# Reshaping a nanobody's interface with a DUF4399 protein

A lysine on a loop of the target, a DUF4399 domain-containing protein, is the landmark of this site. It offers a binder both a hydrocarbon stem to lean against and a charged tip to pair with.

Target sequence: MKHSLLIKTLFAATLGLMFSLSSYAYGHAHVSIAYPKDGAVVQSPVVVKFSLEGMTLAPAGTGGPNSGHHHLIVDGELPDLKKPMGGSVTHFGKAQSETVLELAPGKHTLQLILGDKTHTPHMEPVISKKITITVK

Starting nanobody: QVQLQESGGGLVQAGGSLRLSCAASGSFSRKVDLGWYRQAPGKLRELVAAILTHPGNEYADSVKGRFTISRDNAKNTVYLQMNSLKAEDTAVYYCNAEVPIGGSRYDYWGQGTQVTVSS

Modelled complex:
């Protein structure tokens, strides 16, 4: 995990020769659910894999300004984006990039949002598309 | 509520070993994600080692091959075996549990134990 901060700094400097693309890293962070796919039919327990670009994945209570950790919304709506997240939003504060969910049969929605070290969404929120899956 | 208590810290010479323990007030389920963090003065807290329900144990690169995280479910205790200690390992070490409750996950932290590695 700490290597990513050092590598990011070095690679950001060396890759600056690709010009304007490096200037988008902080303001253009992107998060998605890499698996399962939207519309998938799966069995429980369900492996869910997260993908994060343009932001450093860091454990809760750690990390600098352009860092965060995944929060997963299962069968819910986006929380208040200006307050620390709690309740029905599930945080993965050890910088996990995947999890396993035990879900009842039927349709479920999944959506990711990044939180900073205090579990608060970033000033420019990093939110995935909501996907729907069917659990048999 | 889970209460966590660390022990086993202290002063040790470089190259030495320590084992940290973190006792919980209640049973850990298999779904609990456990970890050891450390914070040196003037530095950010960092995750050192974790037991994750999925995919498994993970370590910071700076401690791989030297530190081992483990748990004893019968004793409701998580351990950090620290070998080949270096001055750079000097920090307060904190135990953390992420406990799934009612569709959410909650953090519980210990008070910390000091590890000081002398040259």
């Amino acid at each position: 995990m700490k290597h990513s901060l050092l590598i990011k700094t070095l690679f950001a400097a060396t890759l600056g020769l690709m010009f304007s693309l490096s200037s988008y890293a902080y303001g253009h962070a992107h998060v998605s659910i890499a698996y399962p796919k939207d519309g998938a039919v799966v069995q429980s327990p369900v492996v869910v894999k997260f993908s994060l670009e343009g932001m450093t994945l860091a454990p809760a209570g750690t990390g600098g300004p352009n860092s965060g950790h995944h929060h997963l919304i299962v069968d819910g709506e986006l929380p208040d984006l200006k307050k620390p997240m709690g309740g029905s939003v599930t945080h993965f504060g050890k910088a996990q990039s995947e999890t396993v969910l035990e879900l009842a049969p039927g349709k479920h929605t999944l959506q990711l949002i990044l939180g900073d070290k205090t579990h608060t969404p970033h000033m420019e929120p990093v939110i995935s598309k909501k996907i729907t899956i069917t659990v048999k | 509520q889970v209460q966590l208590q660390e022990s086993g810290g202290g002063l040790v010479q470089a190259g030495g070993s320590l084992r940290l323990s973190c006792a919980a007030s209640g049973s850990f389920s298999r779904k609990v994600d456990l970890g050891w963090y450390r914070q040196a003065p003037g530095k950010l807290r960092e995750l050192v080692a974790a037991i994750l329900t999925h995919p498994g144990n993970e370590y910071a690169d700076s401690v791989k091959g030297r530190f081992t995280i483990s748990r004893d479910n019968a004793k409701n205790t998580v351990y950090l075996q620290m070998n080949s200690l270096k001055a750079e390992d000097t920090a307060v070490y904190y135990c953390n549990a992420e406990v799934p409750i009612g569709g959410s996950r909650y953090d519980y932290w210990g008070q910390g134990t000091q590890v000081t590695v002398s040259s």

Every structure and outcome here comes from assessing predicted complexes, not from measurement. Residues are numbered sequentially along each chain, without an antibody numbering scheme.

That lysine is target Lys94. At the start, binder Tyr37, Leu47 and Leu52 rest against it, Asn96 hydrogen-bonds to it and Glu98 forms a salt bridge. The target has a Glu98 of its own, on a nearby strand. Each mutant is built from and compared with the incumbent, the best design so far, and all edits are in the binder.

## The target's strands

The first mutant combines His54→Leu in CDR2 with Gly103→Val in CDR3. His54 hydrogen-bonds to target Glu98 and touches Val100, while the backbone of Gly103 bonds to target Thr90. The pair is predicted to leave the nanobody binding more tightly, and becomes the incumbent.

Leu54 gives up the hydrogen bond and lies along target Glu98, Thr99 and Val100. Val103 keeps the backbone bond and reaches target Val74, although binder Ser104 and Arg105 lose some contact with target Val89 and His91. Added nonpolar packing plausibly outweighs these losses, but neither edit can claim the gain alone.

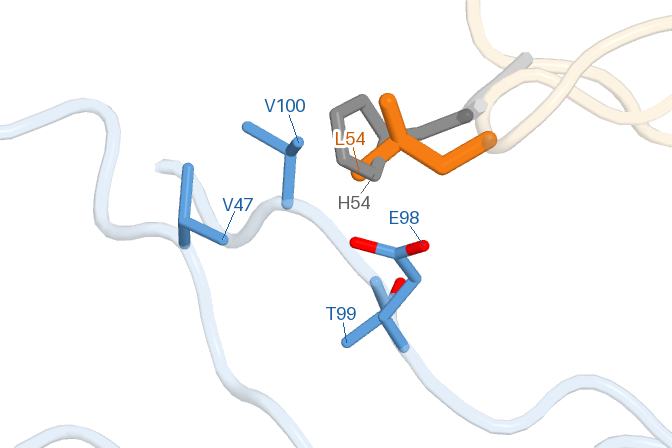
His54→Leu beside target Glu98, Thr99 and Val100, with the old side chain gray, the new one orange and target residues blue. Each close-up shows one of several predicted models, with close polar atoms joined by dashes; the text goes by what most predictions agree on, which may be fewer bonds.

## Around the lysine loop

Next come Asp33→Tyr in CDR1 and Tyr106→Ser in CDR3. Asp33 hydrogen-bonds to target Gln96, whereas Tyr106 has no lasting partner on the target. With these edits, binding is expected to be strongly disfavored. No reliable bound arrangement emerges, so there are no new contacts to read. A large ring may not fit where the short aspartate sits, or losing Tyr106 may unsettle CDR3.

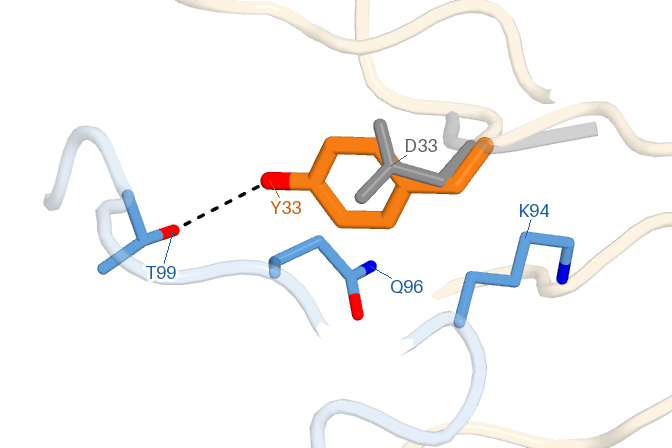
Asp33→Tyr near target Lys94, Gln96 and Thr99.

Ala50→Asn and Leu52→Tyr in CDR2 arrive with Ser104→Asp in CDR3. Leu52 rests on target Lys94 and Gln96, Ala50 grazes that lysine, and Ser104 brushes target Gly87 and Thr90. This mutant is predicted to bind far less strongly, and its placement is uncertain. Larger side chains crowding the lysine loop could be responsible, as could the new charge.

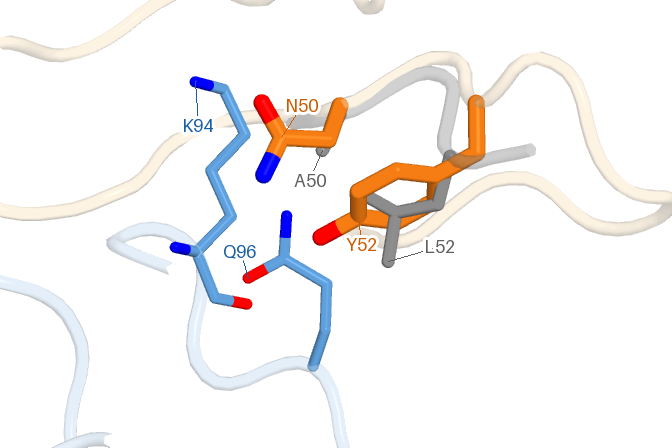
Leu52→Tyr and Ala50→Asn, overlaid on the earlier pose beside target Lys94 and Gln96.

Arg105→Lys alters a CDR3 residue that lies against target Thr90 and Phe92 and hydrogen-bonds to the backbone of His91. Computationally, the mutant compares very unfavorably with the incumbent and finds no convincing fit. Since the positive charge survives, arginine's reach and flat, hydrogen-bonding guanidinium group probably matter.

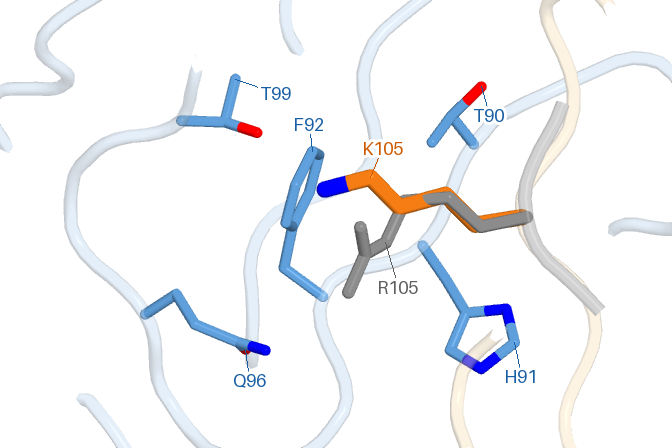
Arg105→Lys on the earlier pose, with target Thr90, His91 and Phe92.

Glu98→Asn and Asp107→Asn neutralize acids in CDR3. Binder Glu98 pairs with target Lys94 and hydrogen-bonds to Gln96 and the backbone of Gly93 and Lys94; Asp107 bonds to target His91. The combination is instructive because it sharply impairs predicted binding. The complex becomes poorly defined, perhaps because a short, neutral amide cannot replace the salt bridge, though either edit could be at fault.

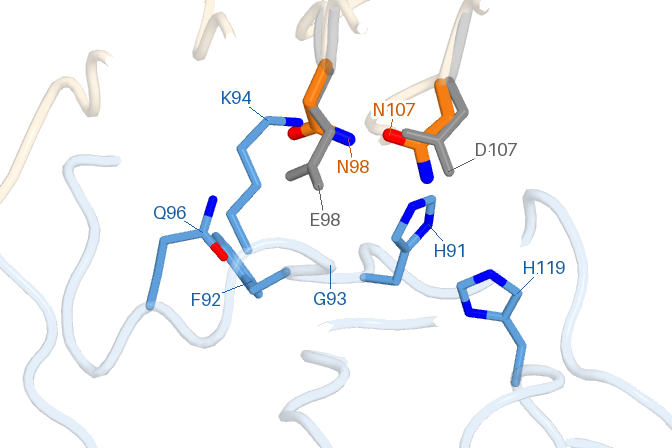
Glu98→Asn and Asp107→Asn on the earlier pose, facing target His91, Lys94 and Gln96.

Asp107→Ser changes only the acid that bonds to target His91. The edit is predicted to leave the nanobody binding much less tightly, with no dependable placement. Serine can hydrogen-bond too, so aspartate's length or charge seems to be what counts.

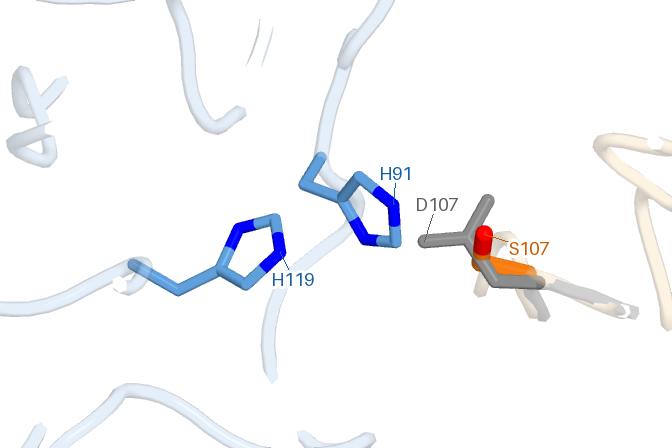
Asp107→Ser on the earlier pose, near target His91 and His119.

Arg105→Leu puts a purely nonpolar side chain where arginine meets target Thr90, His91 and Phe92. The modelled interaction is heavily disfavored, and the binder's position is unresolved. Together with the lysine mutant, this suggests that neither hydrocarbon nor charge is enough to stand in for arginine.

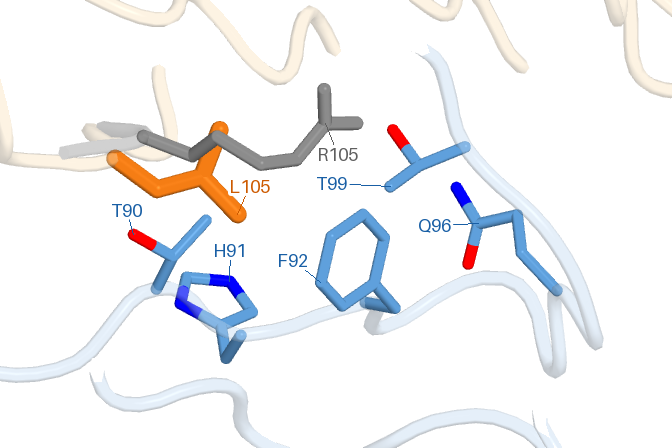
Arg105→Leu on the earlier pose, beside target Thr90, His91 and Phe92.

Asp33→Gln swaps the acid bonded to target Gln96 for a longer, neutral amide. This mutant is expected to bind far more weakly and yields no trustworthy complex. With the position now isolated, the likely lesson is that it needs a short or negatively charged group as well as the ability to hydrogen-bond.

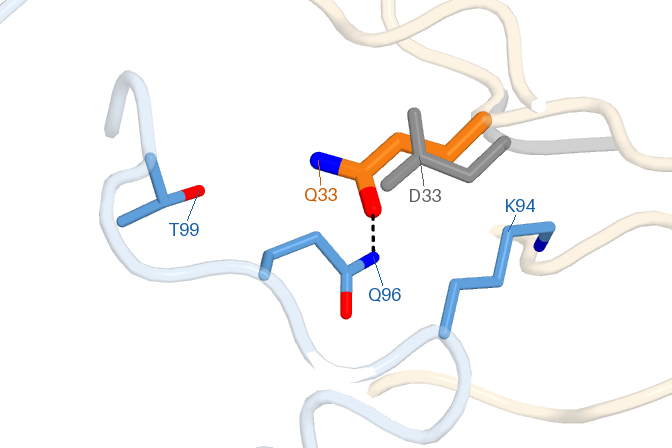
Asp33→Gln with target Lys94, Gln96 and Thr99.

## Along the target from Gln96 to Glu102

Leu34→Glu in CDR1 accompanies Leu54→Tyr. Leu34 only skims target Lys94, while Leu54 covers target Glu98, Thr99 and Val100. Computed binding falls far below the incumbent's, and no clear docking arrangement appears. The residue at position 34 usually faces a nanobody's core, where a charge would be costly, so this is no clean verdict on tyrosine at 54.

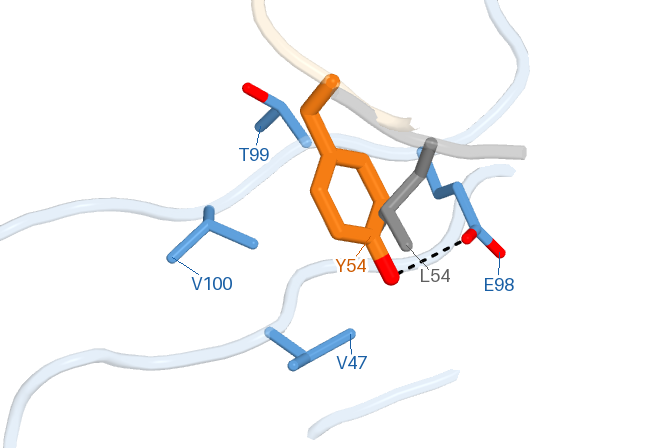
Leu54→Tyr against target Glu98, Thr99 and Val100.

Lys31→Arg modifies a CDR1 residue that touches target Glu102 and forms a salt bridge with it. The edit improves predicted binding and joins Leu54 and Val103 in the incumbent. Arg31 retains the salt bridge without the packing. Its broader charged group may meet the carboxylate more comfortably, but the contacts do not establish why it helps.

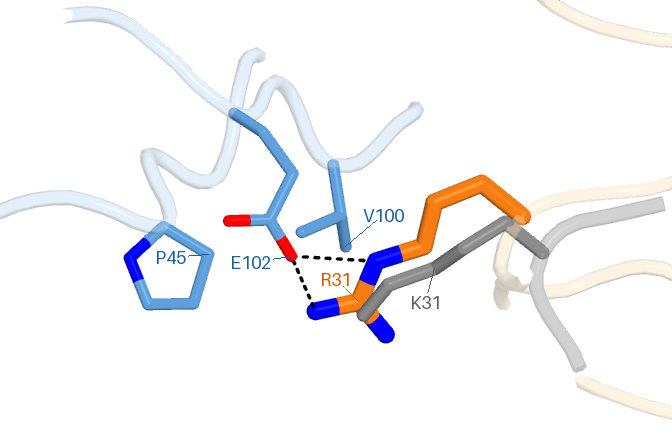
Lys31→Arg near target Pro45, Val100 and Glu102.

Pro55→Glu replaces a CDR2 proline that scarcely reaches target Glu98. It is predicted to leave the nanobody binding much more tightly and is carried forward.

Glu55 lies against target Gln96, Ser97 and Glu98 and hydrogen-bonds to the Ser97 backbone, which proline's side chain cannot do. Elsewhere, binder Leu44 meets target Gly61, Val103 reaches target Leu101, and Gly102 pairs backbone to backbone with target Glu102. Binder Glu98 and Arg105 lose their bonds to the backbone of target Gly93 and His91, respectively. The interface appears to resettle, gaining enough to offset the like charges of Glu55 and target Glu98 sitting close together.

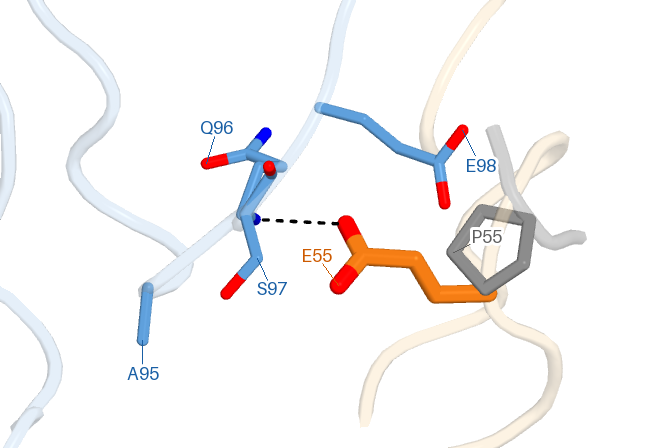
Pro55→Glu alongside target Gln96, Ser97 and Glu98.

Thr53→Leu changes a CDR2 residue with no persistent target contact. Modelled binding is essentially unaffected, so the incumbent keeps its threonine. Leucine finds no partner either, which probably explains the indifference.

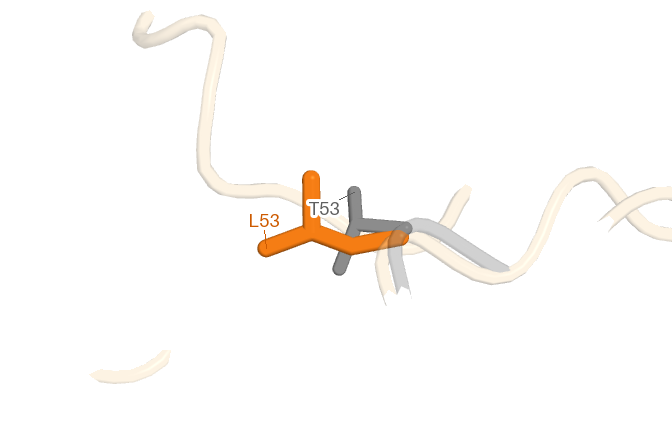
Thr53→Leu, with no target residue near enough to draw.

## The CDR3 and CDR2 contact patches

Arg105→Lys is now made in the updated incumbent, where arginine still rests on target Thr90 and Phe92 but hydrogen-bonds to Thr99. The mutant is predicted to bind much less strongly.

Lys105 keeps the packing and bonds to the backbone of target His91 instead. Binder Glu98 gains packing against target Lys94, but Gly102 loses its backbone pairing and Val103 leaves target Leu101. Arginine may therefore help hold the neighboring stretch of CDR3 against the target.

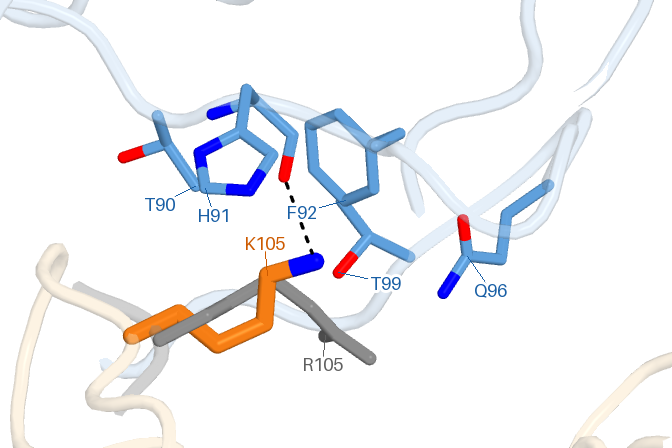
Arg105→Lys among target Thr90, His91, Phe92 and Thr99.

Thr53→Arg puts a long, charged side chain in place of the threonine that makes no regular target contact. Computationally, it compares unfavorably with the incumbent. Arg53 just brushes target Val100, while binder Glu55 loses its packing against target Ser97 and Glu98. Unlike leucine, arginine may disturb its neighbor while offering little in return.

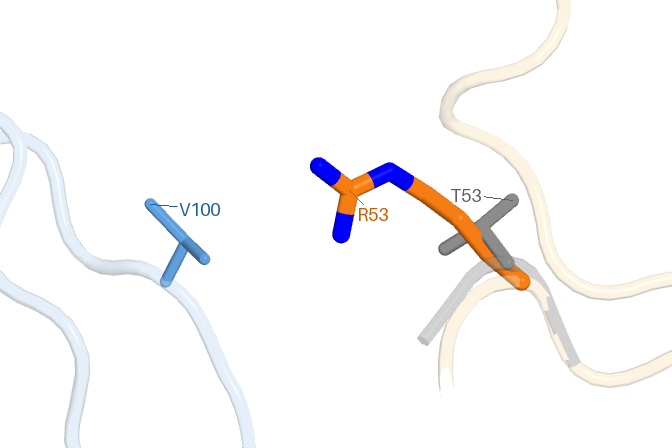
Thr53→Arg near target Val100.

Asp33→Thr and Leu54→Asn alter, respectively, a partner of target Gln96 and the residue covering target Glu98 through Val100. Together they severely impair predicted binding, leaving the bound geometry in doubt. Losing the acid and losing nonpolar cover over the strand are both plausible causes.

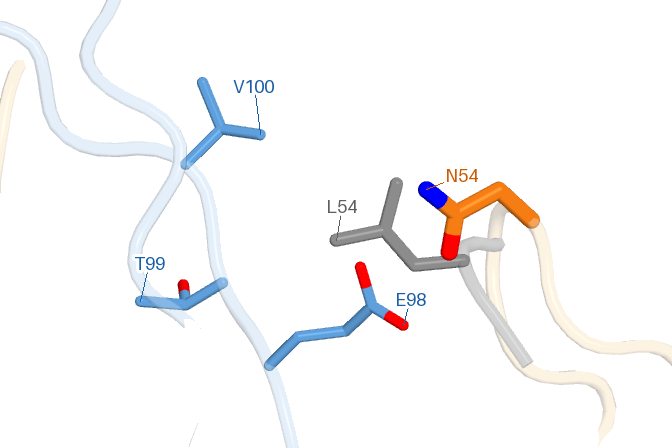
Leu54→Asn on the earlier pose, over target Glu98, Thr99 and Val100.

Phe28→Ile in CDR1 comes with Leu54→Phe and Glu58→Lys in CDR2. Of the old residues, only Leu54 consistently touches the target, along that same strand. The edits are predicted to tighten binding, and all three enter the incumbent.

Phe54 covers target Glu98, Thr99 and Val100, while Ile28 and Lys58 form no stable contacts. The broader ring may suit the strand, though indirect effects of the other edits cannot be excluded. Glu55 loses the same packing as it does with Thr53→Arg, so that loss alone does not decide an outcome.

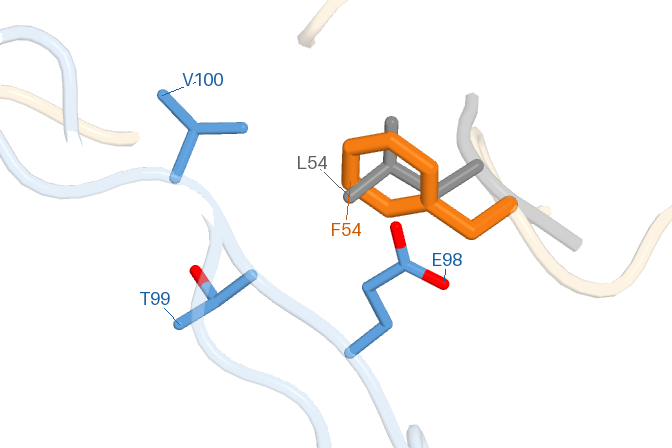
Leu54→Phe over target Glu98, Thr99 and Val100.

## The partners of target Lys94 and Gln96

Phe54→Lys is combined with Asn96→Tyr and Glu98→His in CDR3. Phe54 lies on the strand, Asn96 hydrogen-bonds to target Lys94, and binder Glu98 engages both that lysine and target Gln96. The interaction is expected to be strongly disfavored, and no credible complex results. Removing the lysine's polar partners while putting a charge on the strand patch could harm both regions, but the effects cannot be separated.

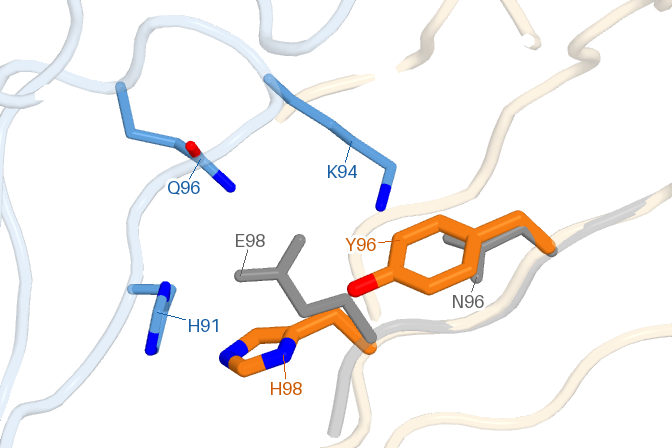
Glu98→His and Asn96→Tyr on the earlier pose, by target His91, Lys94 and Gln96.

Asp33→Tyr and Glu98→His replace acids that both hydrogen-bond to target Gln96, the latter also pairing with target Lys94. This mutant is predicted to bind far less strongly and has no well-defined placement. Rings probably cannot reproduce the carboxylates' charge and geometry, in keeping with the other mutants at these positions.

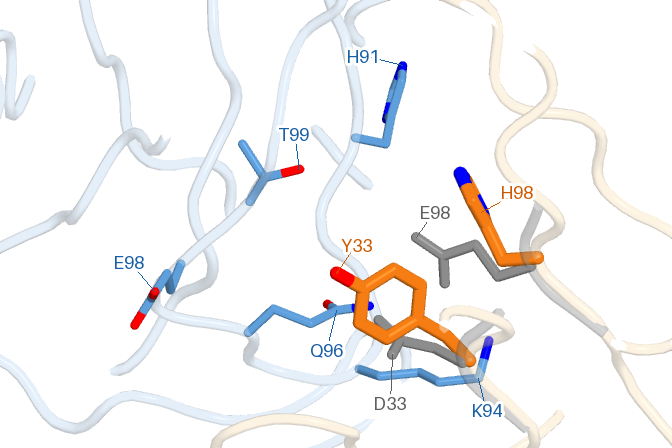
Glu98→His and Asp33→Tyr on the earlier pose, around target Lys94 and Gln96.

## The whole interface

The best design overall is: QVQLQESGGGLVQAGGSLRLSCAASGSISRRVDLGWYRQAPGKLRELVAAILTFEGNKYADSVKGRFTISRDNAKNTVYLQMNSLKAEDTAVYYCNAEVPIGVSRYDYWGQGTQVTVSS

It carries Phe28→Ile, Lys31→Arg, His54→Phe (by way of leucine), Pro55→Glu, Glu58→Lys and Gly103→Val. Its interface is modelled with confidence, and its predicted binding is far better than the starting nanobody's.

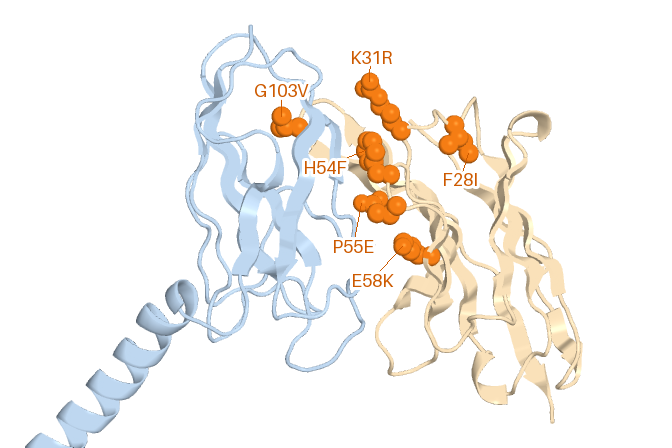
The final complex, with the target pale blue, the binder pale orange and side chains that differ from the start as orange spheres.

The predictions favor a binder that surrounds target Lys94 and Gln96 with acids and a small amide: Asp33, Asn96, Glu98 and Asp107, the last of which also forms a salt bridge with the lysine in the final model. Binder Tyr37, Leu47 and Leu52 supply the packing around it. At position 105, arginine is preferred over lysine or leucine, lying on target Thr90 and Phe92 and bonding to Thr99.

Along the strands, the favored designs have leucine or phenylalanine at binder position 54 and valine at 103, though these edits are never tested alone. The clearest single gain is glutamate at 55, which bonds to the target backbone. Arginine at 31 is also favored, although its salt bridge is absent from the final interface. The predictions argue against arginine at 53 and, more tentatively, against added bulk beside the lysine loop. Above all, they discourage replacing Arg105 or the acids around that loop, even with chemically similar residues.